The target is large ribosomal subunit protein uL22 from unclassified Candidatus Omnitrophota.

Target sequence: MIAKAKAKYLRISPQKIRLVTVLLKGMSTEKALAVLKSMNKKGAVYLEKVLHSAIANAKNRGFKEDKLFISKVTADPGPVLKRYRAASFGRATTIRKRTSHVLVELDTKEETLSKTNKGR

Starting nanobody, numbered sequentially along the chain: EVQLVESGGGLVQAGGSLGLSCSASGLTLSKTIAGWYRQAPGKQREFVARILTDGKTLYADTVKGRFTISRDNAKNTVYLQMNSLKPEDTAVYYCSSVSLDEGMYWGQGTLVTVSS

The predicted pose of the binder on its target:
């Protein structure tokens, strides 16, 4: 792992966001961004932002963006937010808003390419 | 009532070609990430190919250059053209679709057998 980024308290359920994280593991950052952009939904936008943050962290450490890949991506449950909606005739309904914590870890193929560069 | 139905599987000699198709009902494939997975006997299901909503294609390294995924939006159908087949490609091939609105769906699978 050469860089990471986290986002907490995302207003999307872990079950829903895991539909996306399962697709991303092991992908190059370029391919992962293409997948996220094609989904064009709130859950994918959250992951796209976290992925951009992780890429920026890797670039700040001197790694080339085109050699980065996702080594780990997880979505864990955050707090469940409860909202109450009063209804006529004394009825009350509970609205549960699930949240998620997302972690993206990146690694690089540069070390492998550095070793092969000696024989090029 | 979402259904994905694969067809085109069968027996083919090594080095041969085979085309698979997957017809969808109850969802619009062009609004999903559609793809193909395969499962050989005694192994875990593995990714083969994927076509994104914008038409971009992604492949497993083991099939890149030999397999081509495509989609016909008018027919709501995704295809897998398999060339230069090897005995290692023998598996049940599954069509899949994924979207945040619909979730994930699988077809029932079609058997591809590649004989040496």
């Amino acid at each position: 792992m050469i860089a990471k980024a986290k986002a907490k308290y995302l207003r999307i359920s872990p079950q829903k966001i895991r539909l996306v994280t399962v697709l991303l593991k092991g992908m190059s950052t370029e391919k992962a961004l293409a997948v996220l952009k094609s989904m064009n939904k709130k859950g994918a936008v959250y992951l796209e932002k976290v992925l951009h943050s992780a890429i920026a962290n890797a670039k700040n450490r001197g790694f080339k963006e085109d050699k980065l890949f996702i080594s780990k991506v997880t979505a864990d449950p955050g707090p469940v937010l409860k909202r109450y909606r009063a209804a006529s005739f004394g009825r009350a309904t509970t609205i549960r808003k699930r949240t998620s914590h997302v972690l993206v870890e990146l690694d690089t193929k540069e070390e492998t390419l550095s070793k092969t560069n000696k024989g090029r | 009532e979402v259904q994905l139905v694969e067809s085109g599987g069968g027996l083919v000699q090594a080095g041969g070609s085979l085309g698979l198709s997957c017809s969808a009902s109850g969802l619009t494939l062009s609004k999903t990430i559609a793809g193909w997975y395969r499962q050989a006997p005694g192994k875990q299901r593995e990714f083969v190919a994927r076509i994104l909503t914008d038409g971009k294609t992604l492949y497993a390294d083991t099939v890149k250059g030999r397999f081509t995924i495509s989609r016909d939006n008018a027919k709501n159908t995704v295809y897998l053209q398999m060339n230069s087949l090897k005995p290692e490609d023998t598996a049940v091939y599954y069509c899949s679709s994924v979207s945040l609105d619909e979730g994930m769906y699988w077809g029932q699978g079609t058997l591809v057998t590649v004989s040496s």

All structures and effects described here are computed, and none has been measured in an experiment.

The first trial makes R50L in the binder's CDR2, and the variant outperforms the starting design in silico by a wide margin. The arginine lay against target L23, whereas the leucine only grazes target M27 and V35. New contacts appear elsewhere: binder L58 meets target A34, binder M104 meets target V22, and binder D61 forms a salt bridge with target K31. Removing a long, charged side chain from a hydrophobic patch probably lets the surfaces settle together. R50L is carried forward.

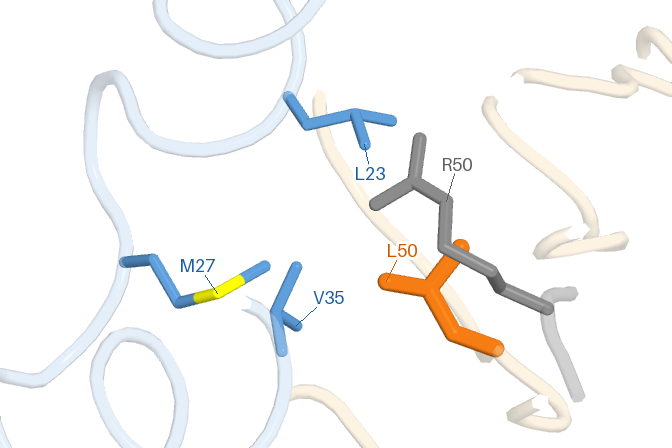
R50L with target L23, M27 and V35, showing the old side chain in gray, the new one in orange and target residues in blue. Here and below, any dashes link polar atoms that lie close in one sampled model; a bond that most other predictions lack is treated as absent in the text.

L100W, in CDR3, performs on a par with the best design so far. The leucine rests against target K16, L19, V20 and K41. The tryptophan gives up L19 but reaches target I12, M39, G43 and A44, while binder M104 loses target L23. The site evidently has room for a large ring, though the wider coverage brings no net gain. Leucine stays.

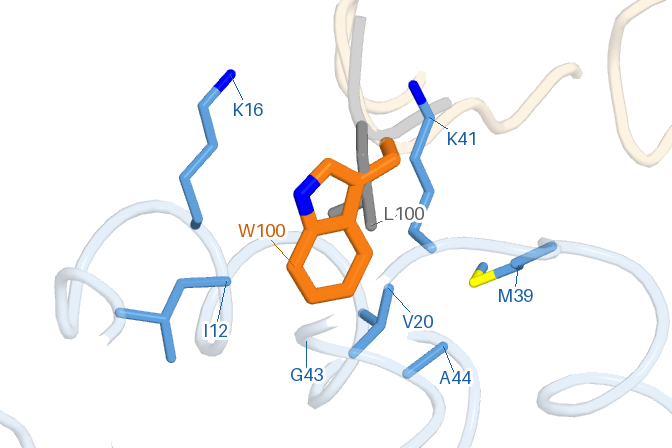
L100W with target I12, K16, V20, M39, K41, G43 and A44.

The next trial combines I33N/L52Y/D101E and underperforms severely. Before the change, binder I33 in CDR1 touches target M39, binder L52 in CDR2 covers target A34, V35 and S38, and binder D101 in CDR3 pairs with target K41. The variant cannot be placed reliably on the target, so its contacts are unknown, and the loss cannot be assigned to one mutation.

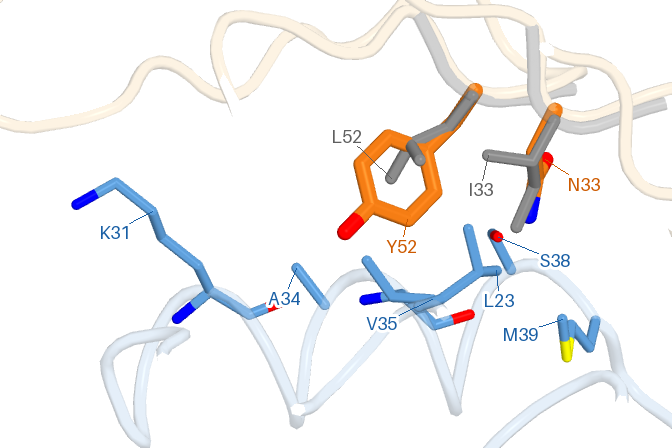
L52Y and I33N, laid onto the earlier design's pose, with target L23, K31, A34, V35, S38 and M39.

On its own, L52Y also falls far short of the best design so far, again without a trustworthy model of the complex. It is therefore enough to cause a loss like the previous one. Leucine sits against a target helix at A34, V35 and S38, and this surface of small side chains may not accommodate a rigid aromatic ring.

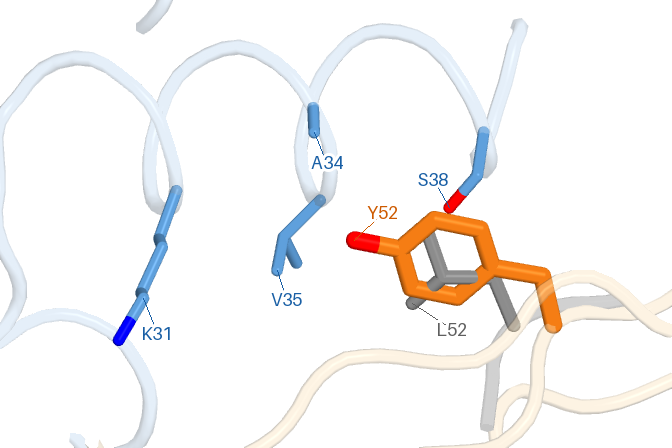
L52Y with target K31, A34, V35 and S38.

With L52N, the design underperforms heavily in silico. No dependable binding mode emerges. Asparagine branches like leucine and is only a little smaller, so excess bulk is an unlikely cause. Its polar amide is probably a poor partner for target A34 and V35.

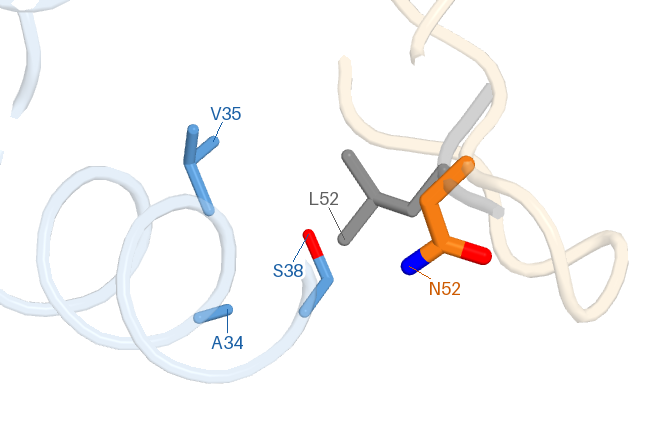
L52N with target A34, V35 and S38.

L58W/L100E/G103E does far worse than the best design so far. Binder L58 in CDR2 normally lies against target K31 and A34, while binder L100 and, faintly, G103 in CDR3 touch target L19. The variant's position is uncertain. The glutamates may bring charge too close to hydrophobic surface, or the tryptophan may be too large, but the trial does not separate these possibilities.

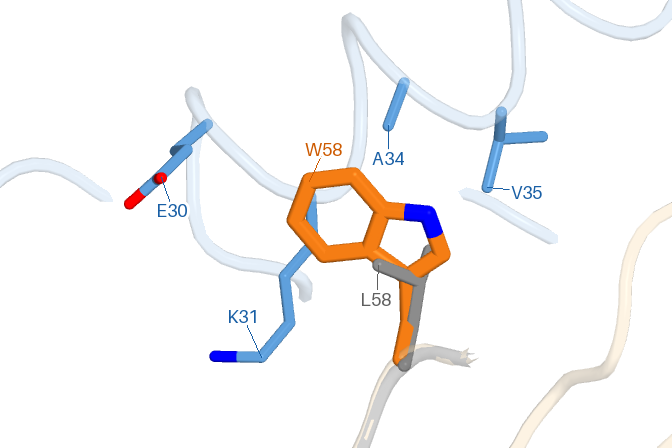
L58W, laid onto the earlier design's pose, with target E30, K31, A34 and V35.

For L52Q/L58M/G103A, the outcome is a steep drop in silico. The mutations replace both CDR2 leucines that meet target A34 and add a methyl group near target L19, and no credible complex results. A polar residue at binder position 52 is a reasonable suspect after L52N, although glutamine is not tested alone.

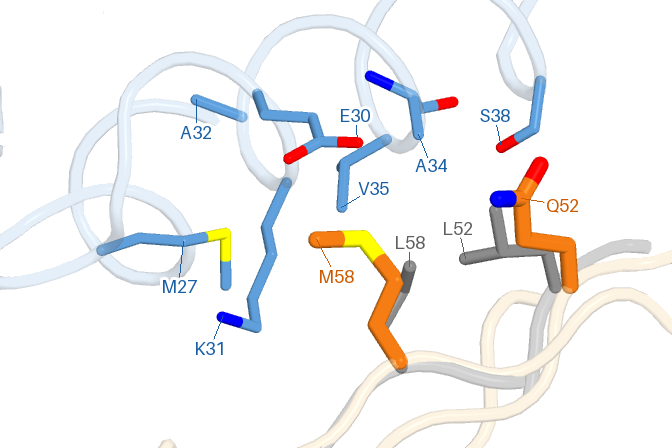
L52Q and L58M, laid onto the earlier design's pose, with target M27, E30, K31, A32, A34, V35 and S38.

The trial of L50W plainly underperforms the best design so far. Where leucine only brushes target M27 and V35, tryptophan presses against both and also reaches target L23. The added contact does not explain the loss. Since arginine also does worse here, the position may need a compact side chain that leaves its neighbors room to approach the target.

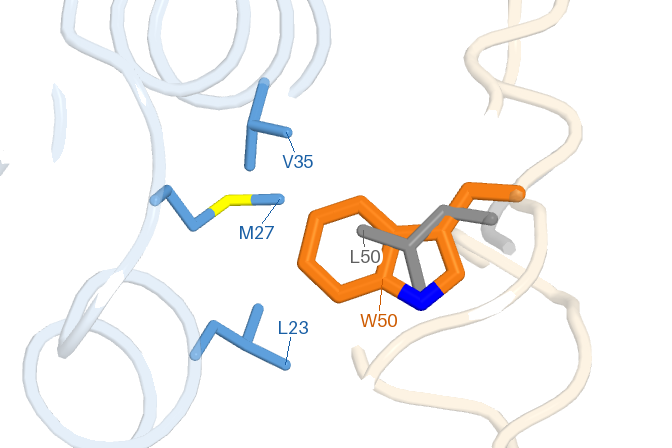
L50W with target L23, M27 and V35.

L52I underperforms by a large margin. The isoleucine keeps target S38 but loses target A34 and V35. Binder T53 also loses its hydrogen bond to the backbone of target S38, while binder Y37 gains one to the backbone of target L23. Isoleucine matches leucine in size and hydrophobicity but branches nearer the backbone, so this position appears to depend on shape as well.

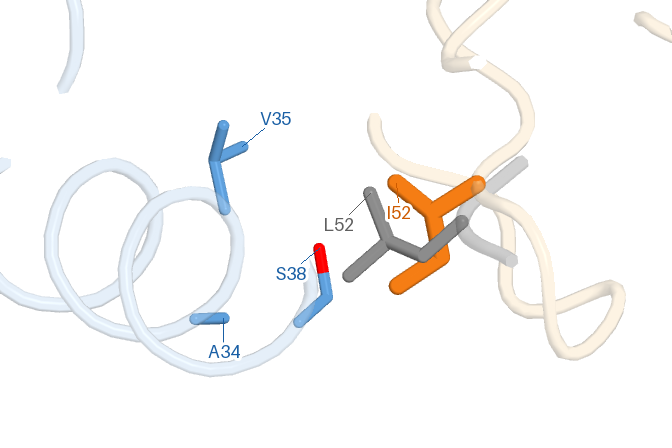
L52I with target A34, V35 and S38.

With G103P in CDR3, performance in silico drops far below the best design so far. The glycine makes only glancing contact with target L19, and the proline variant has no reliable placement. Proline restricts the backbone and removes an amide hydrogen, so it may distort the loop that carries binder L100 and D101.

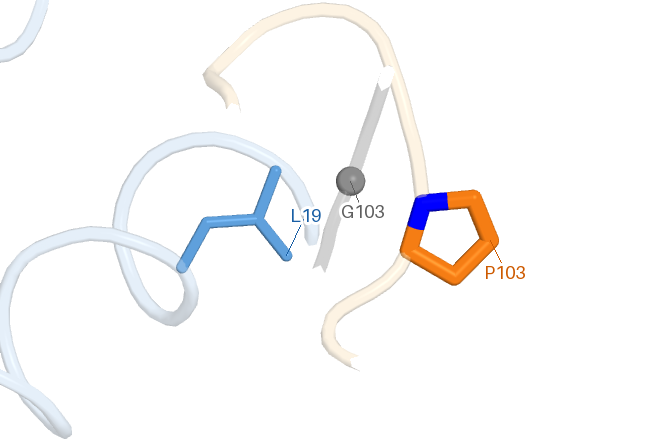
G103P with target L19.

L58Q leaves performance essentially unchanged. The leucine's contacts with target K31 and A34 give way to a glutamine that still lies along K31 and hydrogen bonds to its backbone. Binder L100 gains target G43, but binder D61 loses its salt bridge to target K31, and binder M104 leaves target V22 and L23. The gains and losses seem to cancel, and the mutation is not kept.

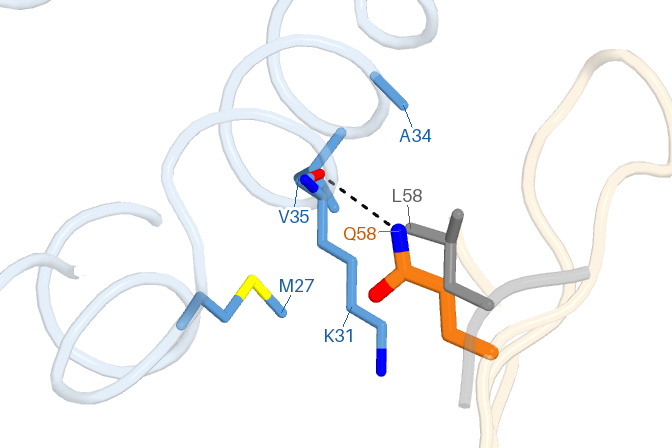
L58Q with target M27, K31, A34 and V35.

In the next trial, L100V clearly underperforms in silico. Valine retains target K41 but no longer reaches target K16, L19 or V20. Together with the tolerance for tryptophan, this suggests that the position needs a side chain long enough to cover that stretch of target helix.

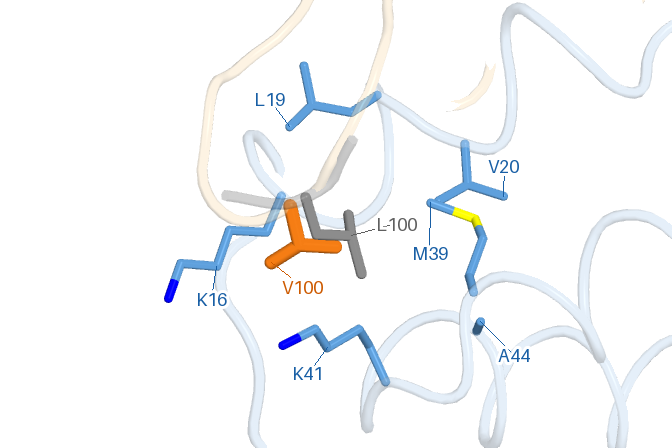
L100V with target K16, L19, V20, M39, K41 and A44.

M104L, in CDR3, comes out level with the best design so far. Methionine touches target V22 and L23, and leucine keeps only V22. As with L52I, binder Y37 gains a hydrogen bond to the backbone of target L23 and binder T53 loses its bond to target S38. That exchange accompanies no loss here, which points to the missing hydrophobic contacts as the likelier problem with L52I. Methionine is retained.

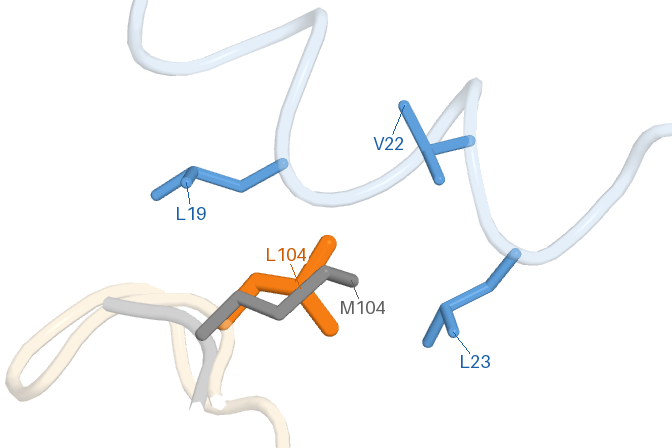
M104L with target L19, V22 and L23.

The combination I33V/L58T/S99L underperforms sharply. It shortens the binder side chains facing target M39 (position 33) and target K31 and A34 (position 58), and enlarges a CDR3 serine that just skims target L19. The modelled complex is too uncertain to show whether lost contact or crowding is responsible.

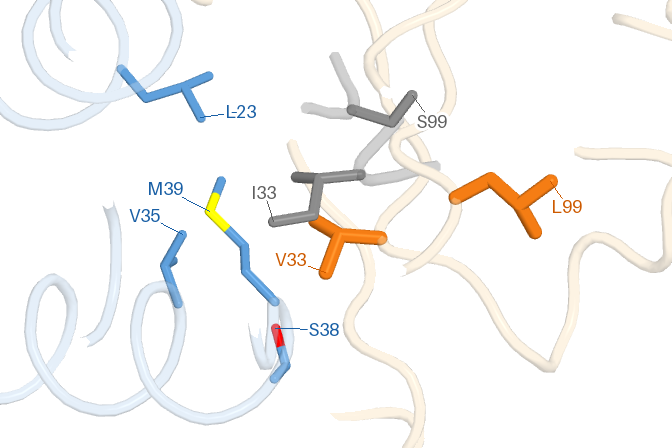
I33V and S99L with target L23, V35, S38 and M39.

D54N/V98F/L100W clearly outperforms the best design so far in silico. In CDR3, binder F98 keeps the valine's contacts with target L19 and L23 and adds target V20 and M39. Binder W100 covers the same broad patch as in its earlier trial, and its backbone now hydrogen bonds to target K16. In CDR2, binder N54 lightly touches target S38, where the aspartate had no stable contact, and binder L52 loses target A34. L100W alone made no difference, so the gain seems to require at least one of the other mutations. Fuller hydrophobic coverage by F98 is a plausible reason, but it is not isolated. All three are carried forward.

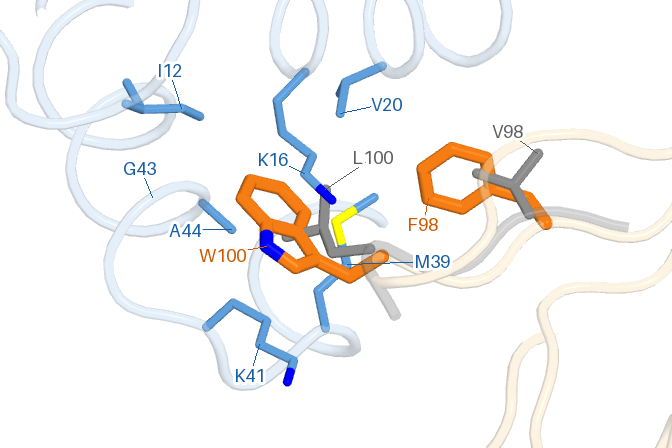
L100W and V98F with target I12, K16, V20, M39, K41, G43 and A44.

Applied to this new design, L50R/W100L/M104L underperforms drastically. It returns a charge to the binder position beside target L23, removes the tryptophan that spans target I12 to A44, and replaces the methionine on target V22 and L23. No convincing binding mode remains. The arginine is a natural suspect given the first trial, though the other mutations may contribute.

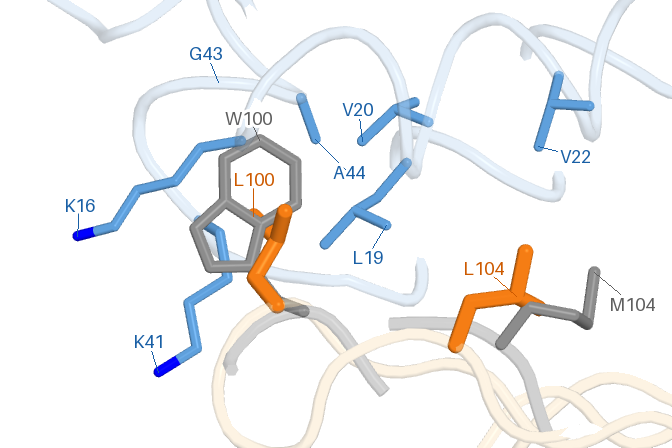
W100L and M104L with target K16, L19, V20, V22, K41, G43 and A44.

M104L alone, now alongside N54, F98 and W100, plainly outperforms the best design so far and is kept. The leucine again holds target V22 and releases target L23, and binder I33 also loses target L23. These contacts do not account for the gain. The same mutation was neutral earlier, so its value appears to depend on its surroundings, perhaps the bulkier CDR3.

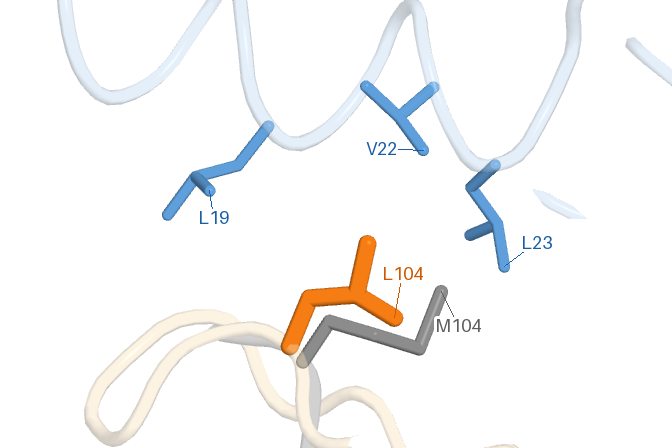
M104L with target L19, V22 and L23.

The best design overall carries R50L/D54N/V98F/L100W/M104L. It far outperforms the starting design in silico, and its predicted interface is moderately confident.

Final sequence: EVQLVESGGGLVQAGGSLGLSCSASGLTLSKTIAGWYRQAPGKQREFVALILTNGKTLYADTVKGRFTISRDNAKNTVYLQMNSLKPEDTAVYYCSSFSWDEGLYWGQGTLVTVSS

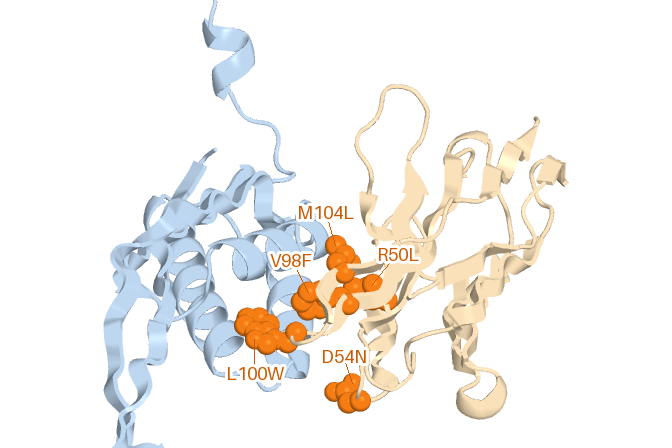
The whole final complex, with the target in pale blue, the binder in pale orange and side chains that differ from the start as orange spheres.

The predictions favor a binder that covers the hydrophobic faces of the target's helices with side chains of the right size and shape. In CDR3, they favor F98 over target L19, V20, L23 and M39 together with W100 across the patch formed by target I12, K16, V20, M39, K41, G43 and A44. In that setting, leucine is preferred at binder position 104, against target V22. In CDR2, position 50 does best with a compact hydrophobic residue, and position 52, against target V35 and S38, tolerates none of the tested replacements for leucine. Position 58 accepts leucine or glutamine.

Around this core, the modelled interface has binder I33 on target M39, framework Y37 on target L23 and framework F47 on target M27 and K31. Binder D61 forms salt bridges with target K31 and K109, and binder D101 with target K41, although the value of these supporting contacts is not tested separately. The predictions argue against arginine or tryptophan at binder position 50, polar, aromatic or beta-branched residues at 52, a side chain as short as valine at 100, and proline at 103.